Scientist: The target is an AP2-like integrase N-terminal domain-containing protein from Eubacteriales, possibly just one domain of it, and the binder is a nanobody.

Target sequence: MVYKDSKNGKYRGCFSAGGKRVKLKYWNTPEEAFTEYKTVKEKIIKEYAERYRGQIDEKVYNAMMEWEIEITD

Starting nanobody: QVQLVESGGGLVQAGGSLRLSCAASGITDSIDYMGWYRQAPGKERELVAGIFIKIGLIYYADSVKGRFTISRDNAKNTVYLQMNSLKPEDTAVYYCAALLDYPYSDYYWGQGTQVTVSS

In silico complex, binder last:
Amino acid sequence: MVYKDSKNGKYRGCFSAGGKRVKLKYWNTPEEAFTEYKTVKEKIIKEYAERYRGQIDEKVYNAMMEWEIEITD
Amino acid sequence: QVQLVESGGGLVQAGGSLRLSCAASGITDSIDYMGWYRQAPGKERELVAGIFIKIGLIYYADSVKGRFTISRDNAKNTVYLQMNSLKPEDTAVYYCAALLDYPYSDYYWGQGTQVTVSS
């Protein structure tokens, strides 16, 4: 998700991956922060899909490879 | 080894709700994915909903979108399936499954819980 930092007034994407919180770059607008968040998150989803290909349901694999993060995500 | 125990199944009238639970025990820190599956008599087992725990990604089958919700509690060893607006077509044995992360990558199944939706 994209968050506003109360100290500097800038925006960044934050999410959990591998049991750790990942904090992305600061941006002046929430739209810029979301663009980075979407790119990074979709890449991680594709990496997970490939890691478990043949073990997860093929419908799940295909959905993950085509996944598009939306601002409400 | 991971053990999965489903609970919460039962008989309910159409339009009603049930909440299924799947409790995981054993080497649970290695679980990367948990999913709910169902199998009706004479049909193949089908995926209902799944969650990739470490990245928070959730998948729903089209037939249950908007009616079913998968979630975890803060204990993170239990996954729930909230089933609302139930239909007779949802009648099945519901199974919980777990997939362990790399390098183990093992797949485990629960024993199943019966859900019966009467019209």

Where is the site?

Colleague: It is mainly helical, including target Y48, Y52, V60 and M64, with a loop carrying Q55. The nanobody uses all three binding loops, CDR1 to CDR3, and its numbering is sequential. Every structure and binding effect here is computed, not measured. Each trial is compared with the incumbent, the best design so far.

Scientist: What does K54R+I58S do in CDR2?

Colleague: Predicted affinity is about the same. The lysine skims the target, while arginine rests against G18 and forms a backbone hydrogen bond with A17. Position 58 only grazes target W67 either way. The starting design stays.

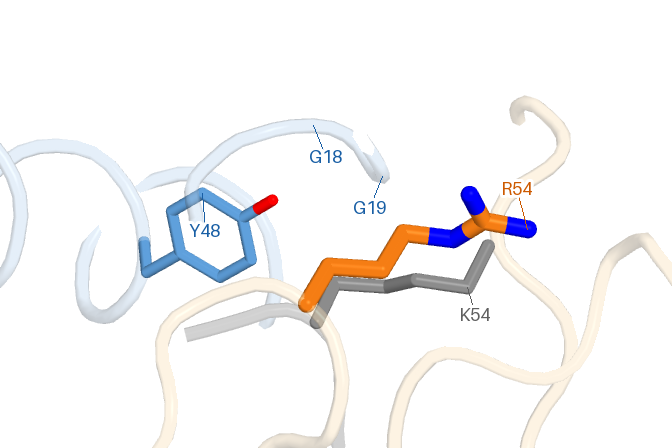
K54R near target G18, G19 and Y48, with the old side chain gray, the new one orange and target residues blue. The close-ups each come from a single predicted structure, whose polar contacts are dashed; the text follows the consensus of the predictions, so the two can differ.

Scientist: And L99R+L100A in CDR3?

Colleague: Predicted affinity falls, and no reliable pose emerges. Binder L99 lies against target Y52, which L100 brushes. Trading these greasy side chains for a charge and a methyl group may remove support there.

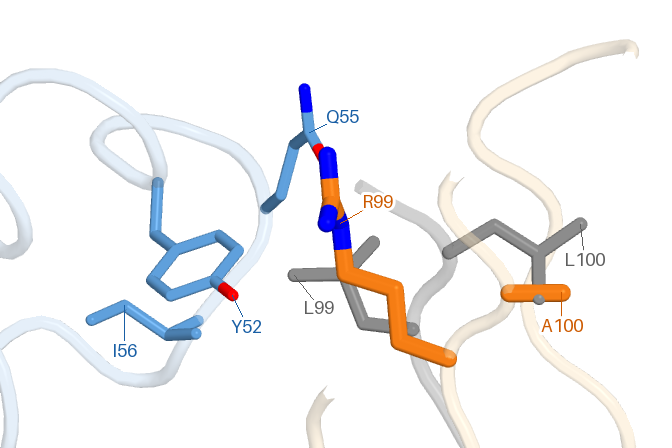
L99R+L100A with target Y52, Q55 and I56.

Scientist: How does D32E+F52I fare?

Colleague: The calculation disfavors it. In CDR1, the longer glutamate still touches target Y52 but loses aspartate's hydrogen bond to it. In CDR2, isoleucine keeps phenylalanine's contacts with target V60 and M64 but misses I56. Binder Y102 also loses its backbone hydrogen bond to Y52. Either swap could be responsible.

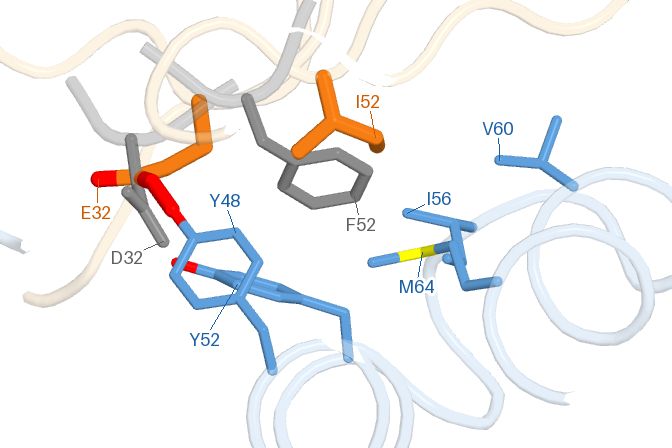
D32E+F52I with target Y48, Y52, I56, V60 and M64.

Scientist: What about P103K+Y107H in CDR3?

Colleague: Predicted affinity rises, and this becomes the incumbent. Where tyrosine only grazes target Q55, the smaller histidine settles against it and hydrogen-bonds to its backbone. That plausibly helps, though P103K could alter the loop's shape even with no lasting target contact before or after.

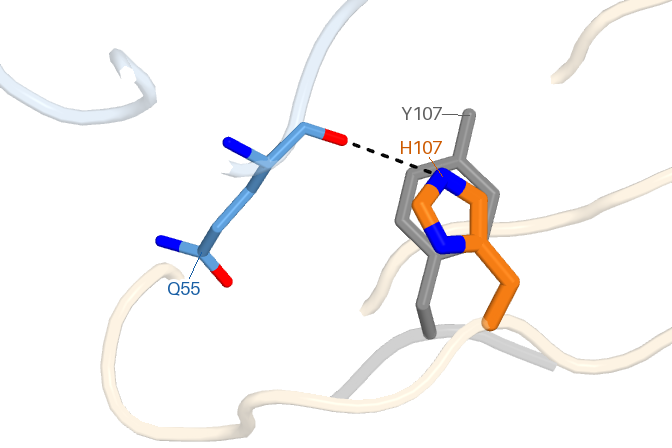
Y107H beside target Q55.

Scientist: What happens with F52W+Y102I?

Colleague: It is predicted to weaken binding. The bulkier tryptophan reaches target Y48 and Y52 and keeps I56 and M64, but gives up V60. Isoleucine at 102 loses the tyrosine's contact with target R51 and its backbone hydrogen bond to Y52. The losses may outweigh the gains.

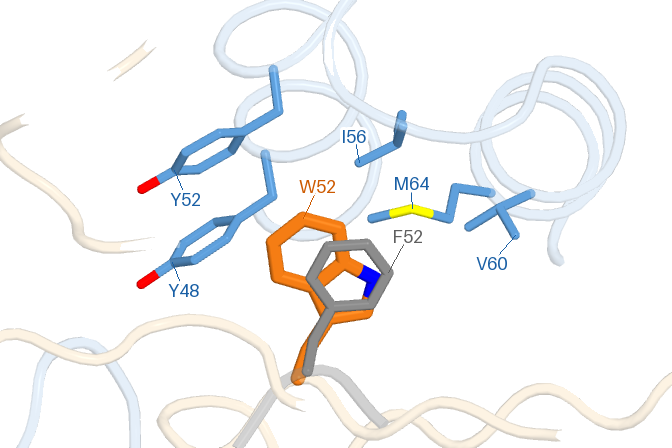
F52W with target Y48, Y52, I56, V60 and M64.

Scientist: And L100F+Y102A?

Colleague: Predicted affinity hardly moves, so the incumbent stands. Phenylalanine, like leucine, just brushes target Y52. Alanine at 102 lies against target R51 and Y52, with its backbone hydrogen bond now going to Q55. The tyrosine ring seems dispensable in this combination.

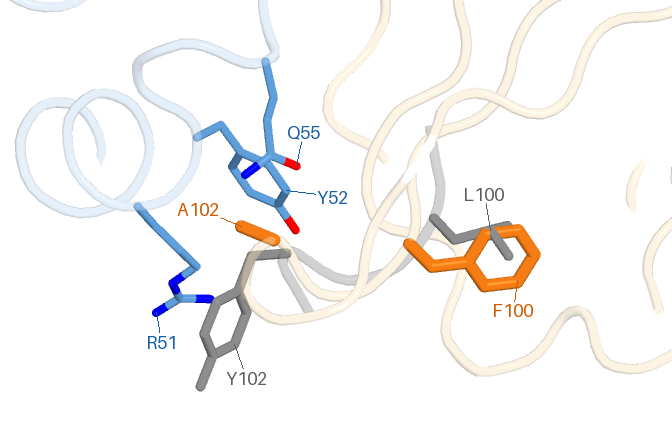
L100F+Y102A with target R51, Y52 and Q55.

Scientist: How about L99Q+S105A in CDR3?

Colleague: Predicted affinity is lower. Glutamine keeps leucine's contacts with target Y52 and Q55 and adds a hydrogen bond to Q55, which position 105 skims either way. Binder D32 gains a hydrogen bond to target Y48, while Y59 leaves target K59. The contacts don't clearly explain the drop, though burying a polar amide can be costly.

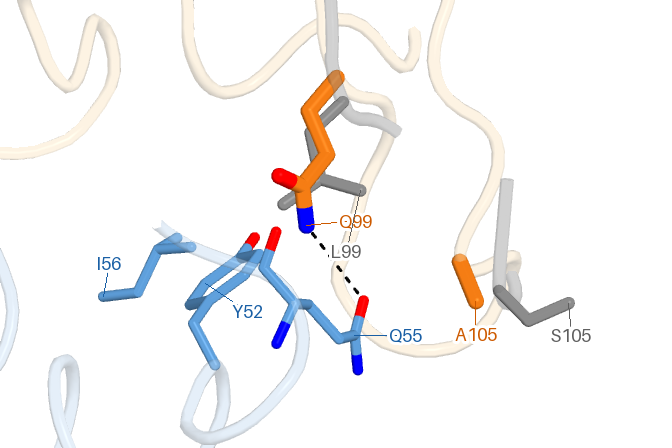
L99Q+S105A with target Y52, Q55 and I56.

Scientist: What comes of K54S+I55F in CDR2?

Colleague: Predicted affinity falls sharply. Serine, like lysine, only skirts target S16 to G18. Binder I55 sits against target Y48 and makes a backbone hydrogen bond to K41. Phenylalanine spreads onto A17, K41, I44 and I45 as well, but that bond disappears. The ring may displace the backbone, although K54S could share the blame.

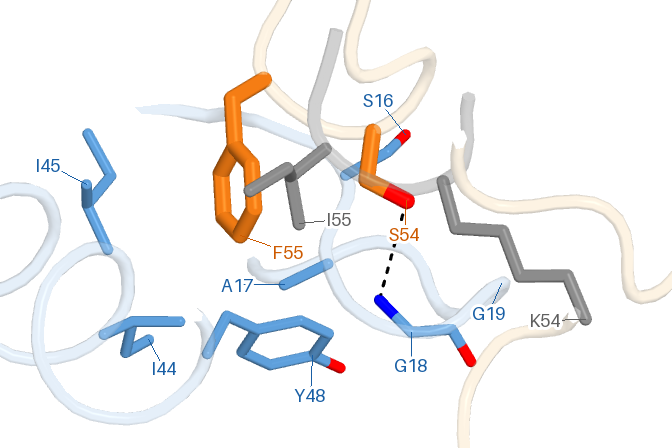
K54S+I55F with target S16 to G19, I44, I45 and Y48.

Scientist: And L57G+L99M?

Colleague: The calculation strongly disfavors it and cannot place the binder reliably. In CDR2, L57 covers a hydrophobic patch of target I45, M64 and W67, which glycine has no side chain to fill. Flexible methionine also replaces the leucine against target Y52 and Q55, so the cause is uncertain.

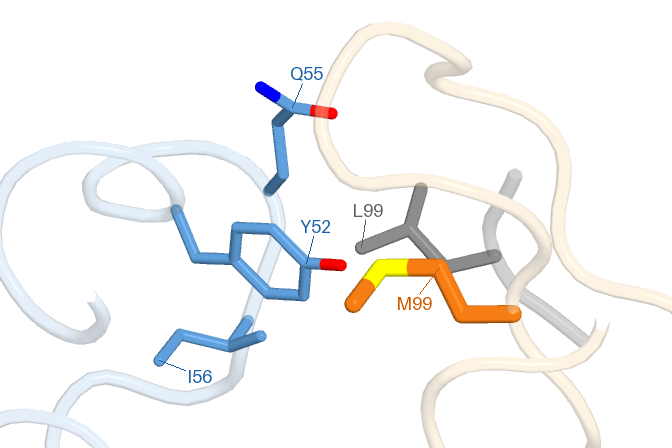
L99M with target Y52, Q55 and I56.

Scientist: What does I55L+L99Y give?

Colleague: Much lower predicted affinity, with no trustworthy pose. Leucine branches differently from the isoleucine beside target Y48 and K41, while tyrosine brings a ring and a hydroxyl toward Y52 and Q55. Either could spoil the fit.

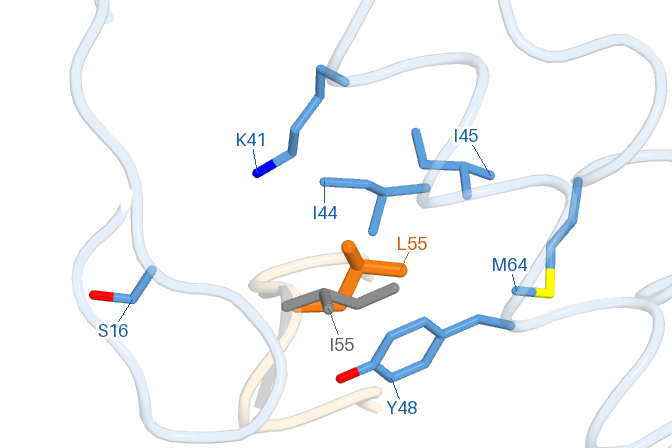
I55L with target S16, K41, I44, I45, Y48 and M64.

Scientist: How does G56D+D101E turn out?

Colleague: It is predicted to strengthen binding and becomes the incumbent. In CDR2, aspartate grazes target S16, where glycine has no steady contact. In CDR3, position 101 still only brushes target Y52. Elsewhere, binder D32 gains a salt bridge to target R51, and K54 a backbone hydrogen bond with G18. The benefit may therefore be indirect, and neither swap can claim it alone.

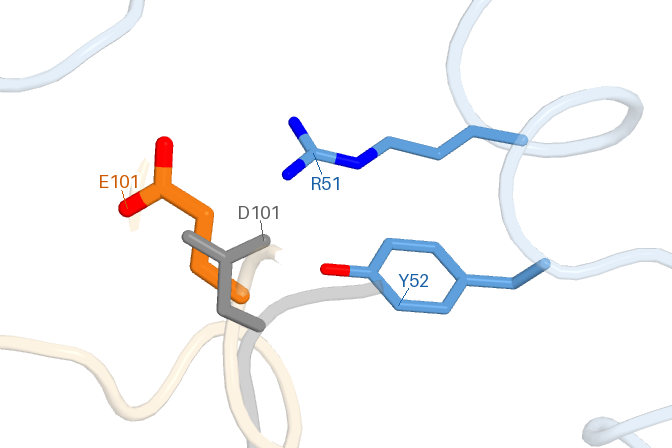
D101E with target R51 and Y52.

Scientist: What about L57M+I58R in CDR2?

Colleague: Predicted affinity falls. Methionine covers the same target I45, M64 and W67 as leucine, and position 58 still just grazes W67. Binder F52 and I55 even gain contacts, so the contacts leave this result unexplained.

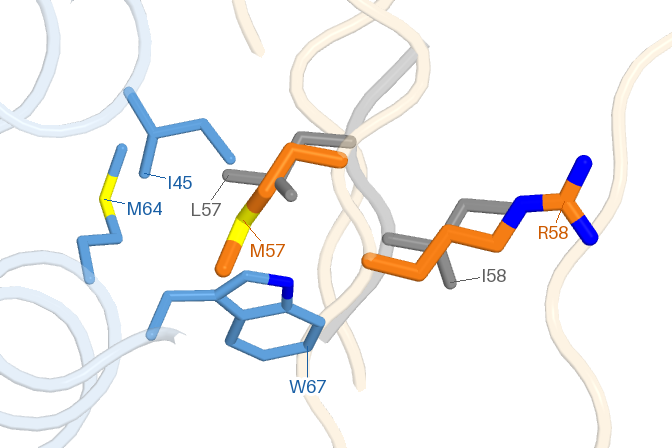
L57M+I58R with target I45, M64 and W67.

Scientist: And L99F by itself?

Colleague: The calculation favors it, making it the incumbent. Leucine at this stage rests only on target Q55, whereas phenylalanine spans Y52, Q55 and I56. Its flat, nonpolar ring probably fills that space better. Binder F52, K54 and I55 gain contacts too, although the D32 salt bridge and framework L47's contact with target D57 are lost.

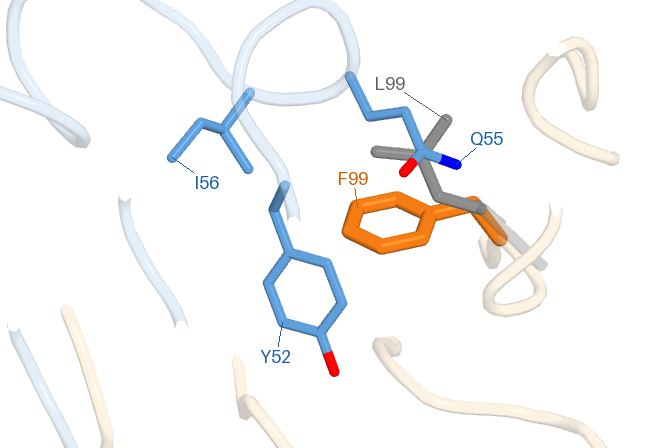
L99F with target Y52, Q55 and I56.

Scientist: What is the result of D32Q+Y59L?

Colleague: Predicted affinity is far lower, and the pose is unreliable. Glutamine removes the charge from the side chain that hydrogen-bonds to target Y52. Leucine replaces the CDR2 ring lying over target V60 and A63. Either loss could matter.

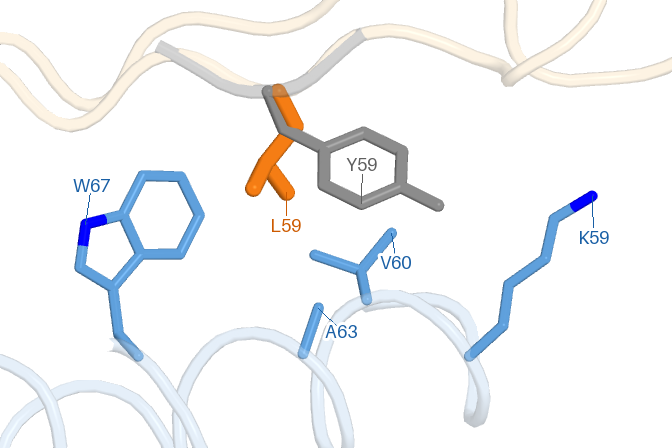
Y59L laid onto the earlier design's pose, with target K59, V60, A63 and W67.

Scientist: And F52A alone?

Colleague: Predicted affinity is essentially unchanged, and the incumbent stays. Phenylalanine touches target Y52, I56, V60 and M64, while alanine only brushes Y52. However, binder Y33 picks up I56 and V60, and Y37 hydrogen-bonds to target D57. These neighbors may compensate, even though F99 loses I56 and L100 loses a backbone hydrogen bond to Q55.

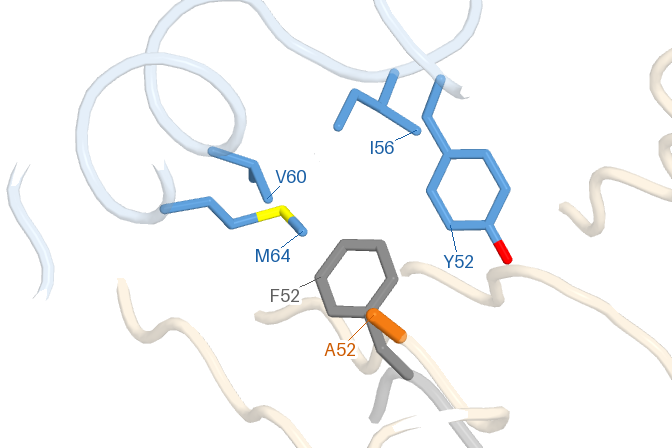
F52A with target Y52, I56, V60 and M64.

Scientist: How does F99L+Y102D do?

Colleague: It is predicted to weaken binding. Leucine keeps target Y52 and Q55 but misses I56, and binder L100 loses its bond to Q55, although the D32 salt bridge returns. Position 102 has no lasting contact either way. Given the result for L99F alone, undoing it is the likelier cause.

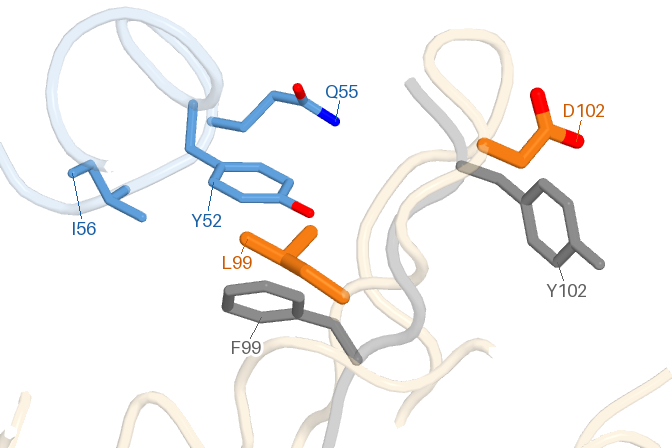
F99L+Y102D with target Y52, Q55 and I56.

Scientist: What about K54T+F99Y?

Colleague: Predicted affinity falls steeply. Threonine keeps the backbone bond with target G18 and adds a hydrogen bond to Y48, but no longer rests on G18. Tyrosine bonds to the backbone of target Q55 but loses phenylalanine's contact with Y52. Binder L100's bond to Q55 and E101's salt bridge to R51 also vanish. The hydroxyl may shift CDR3, but the swaps aren't separated.

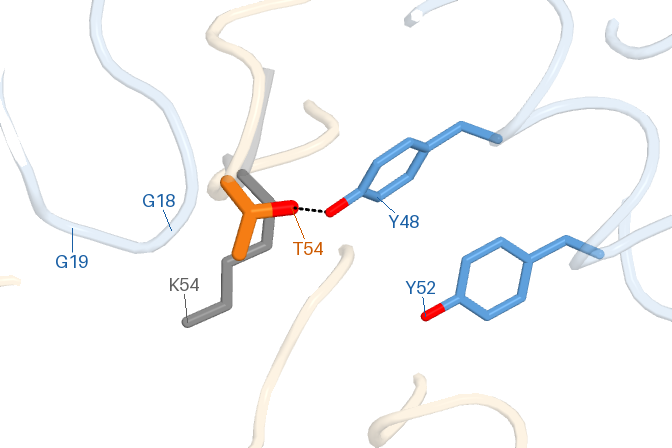
K54T with target G18, G19, Y48 and Y52.

Scientist: And F52W+I55Y?

Colleague: It is heavily disfavored by the calculation, which finds no dependable pose. Binder I55 nestles among target I44, I45 and Y48, and F52 lies over the adjoining patch around V60 and M64. Enlarging both may crowd CDR2.

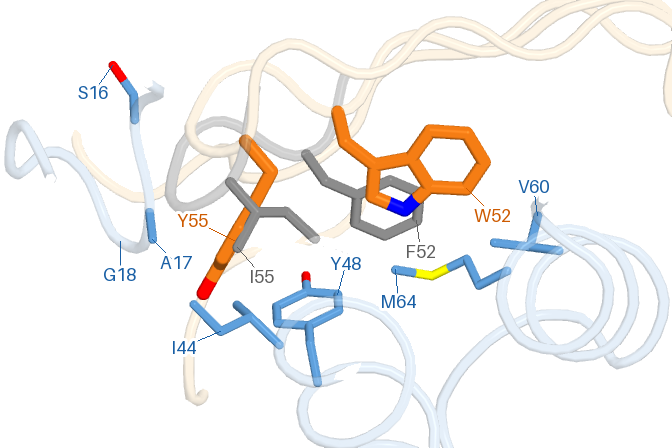
F52W+I55Y with target S16 to G18, I44, Y48, V60 and M64.

Scientist: What does I55D do on its own?

Colleague: Predicted affinity is much lower, with no credible pose. Isoleucine's backbone bonds to target K41, but its side chain sits among I44, I45 and Y48. Aspartate would put a charge in that hydrophobic setting, probably at a cost the nearby lysine cannot repay.

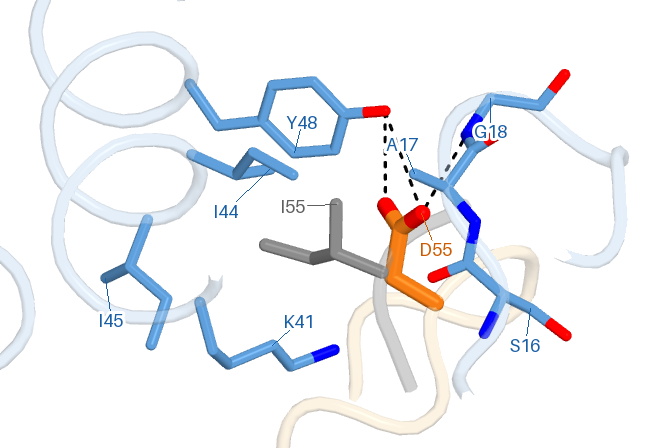
I55D with target S16 to G18, K41, I44, I45 and Y48.

Scientist: Which design is best overall?

Colleague: The one carrying G56D+L99F+D101E+P103K+Y107H. Its predicted affinity is far higher than the starting design's, and its modelled interface is moderately confident.

Final nanobody: QVQLVESGGGLVQAGGSLRLSCAASGITDSIDYMGWYRQAPGKERELVAGIFIKIDLIYYADSVKGRFTISRDNAKNTVYLQMNSLKPEDTAVYYCAAFLEYKYSDHYWGQGTQVTVSS

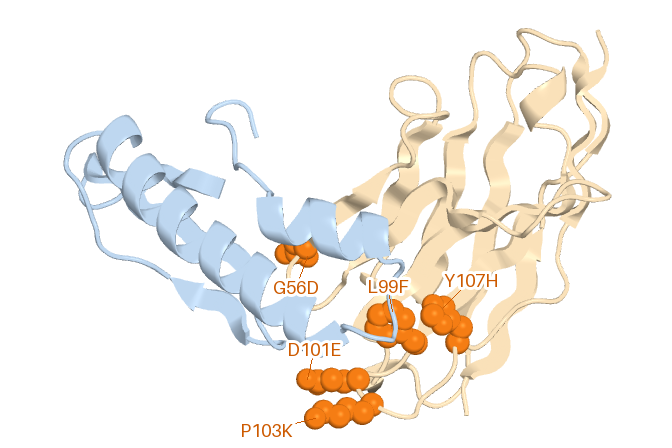
The final complex, with the target pale blue, the binder pale orange and side chains that differ from the start as orange spheres.

Scientist: So what does this target want from a binder?

Colleague: The predictions favor hydrophobic side chains of particular shapes. Binder position 55 suits isoleucine against target I44, I45 and Y48, with its backbone bonded to K41. Position 99 suits phenylalanine across target Y52, Q55 and I56. These two have support from single swaps. Paired swaps also suggest keeping L57 on target I45, M64 and W67, and Y59 over V60 and A63.

Around that core, the favored design has polar contacts: binder D32 to target Y52, E101 to R51, and the backbones of K54 and L100 to G18 and Q55. The compact H107 ring also rests on Q55. Position 52 touches much of the site yet tolerates alanine.

The predictions argue against aspartate at 55 and, less directly, against leucine or rings there, glycine at 57 and polar groups at 99. Extra contacts alone are a poor guide, since several variants gain them while predicted affinity falls.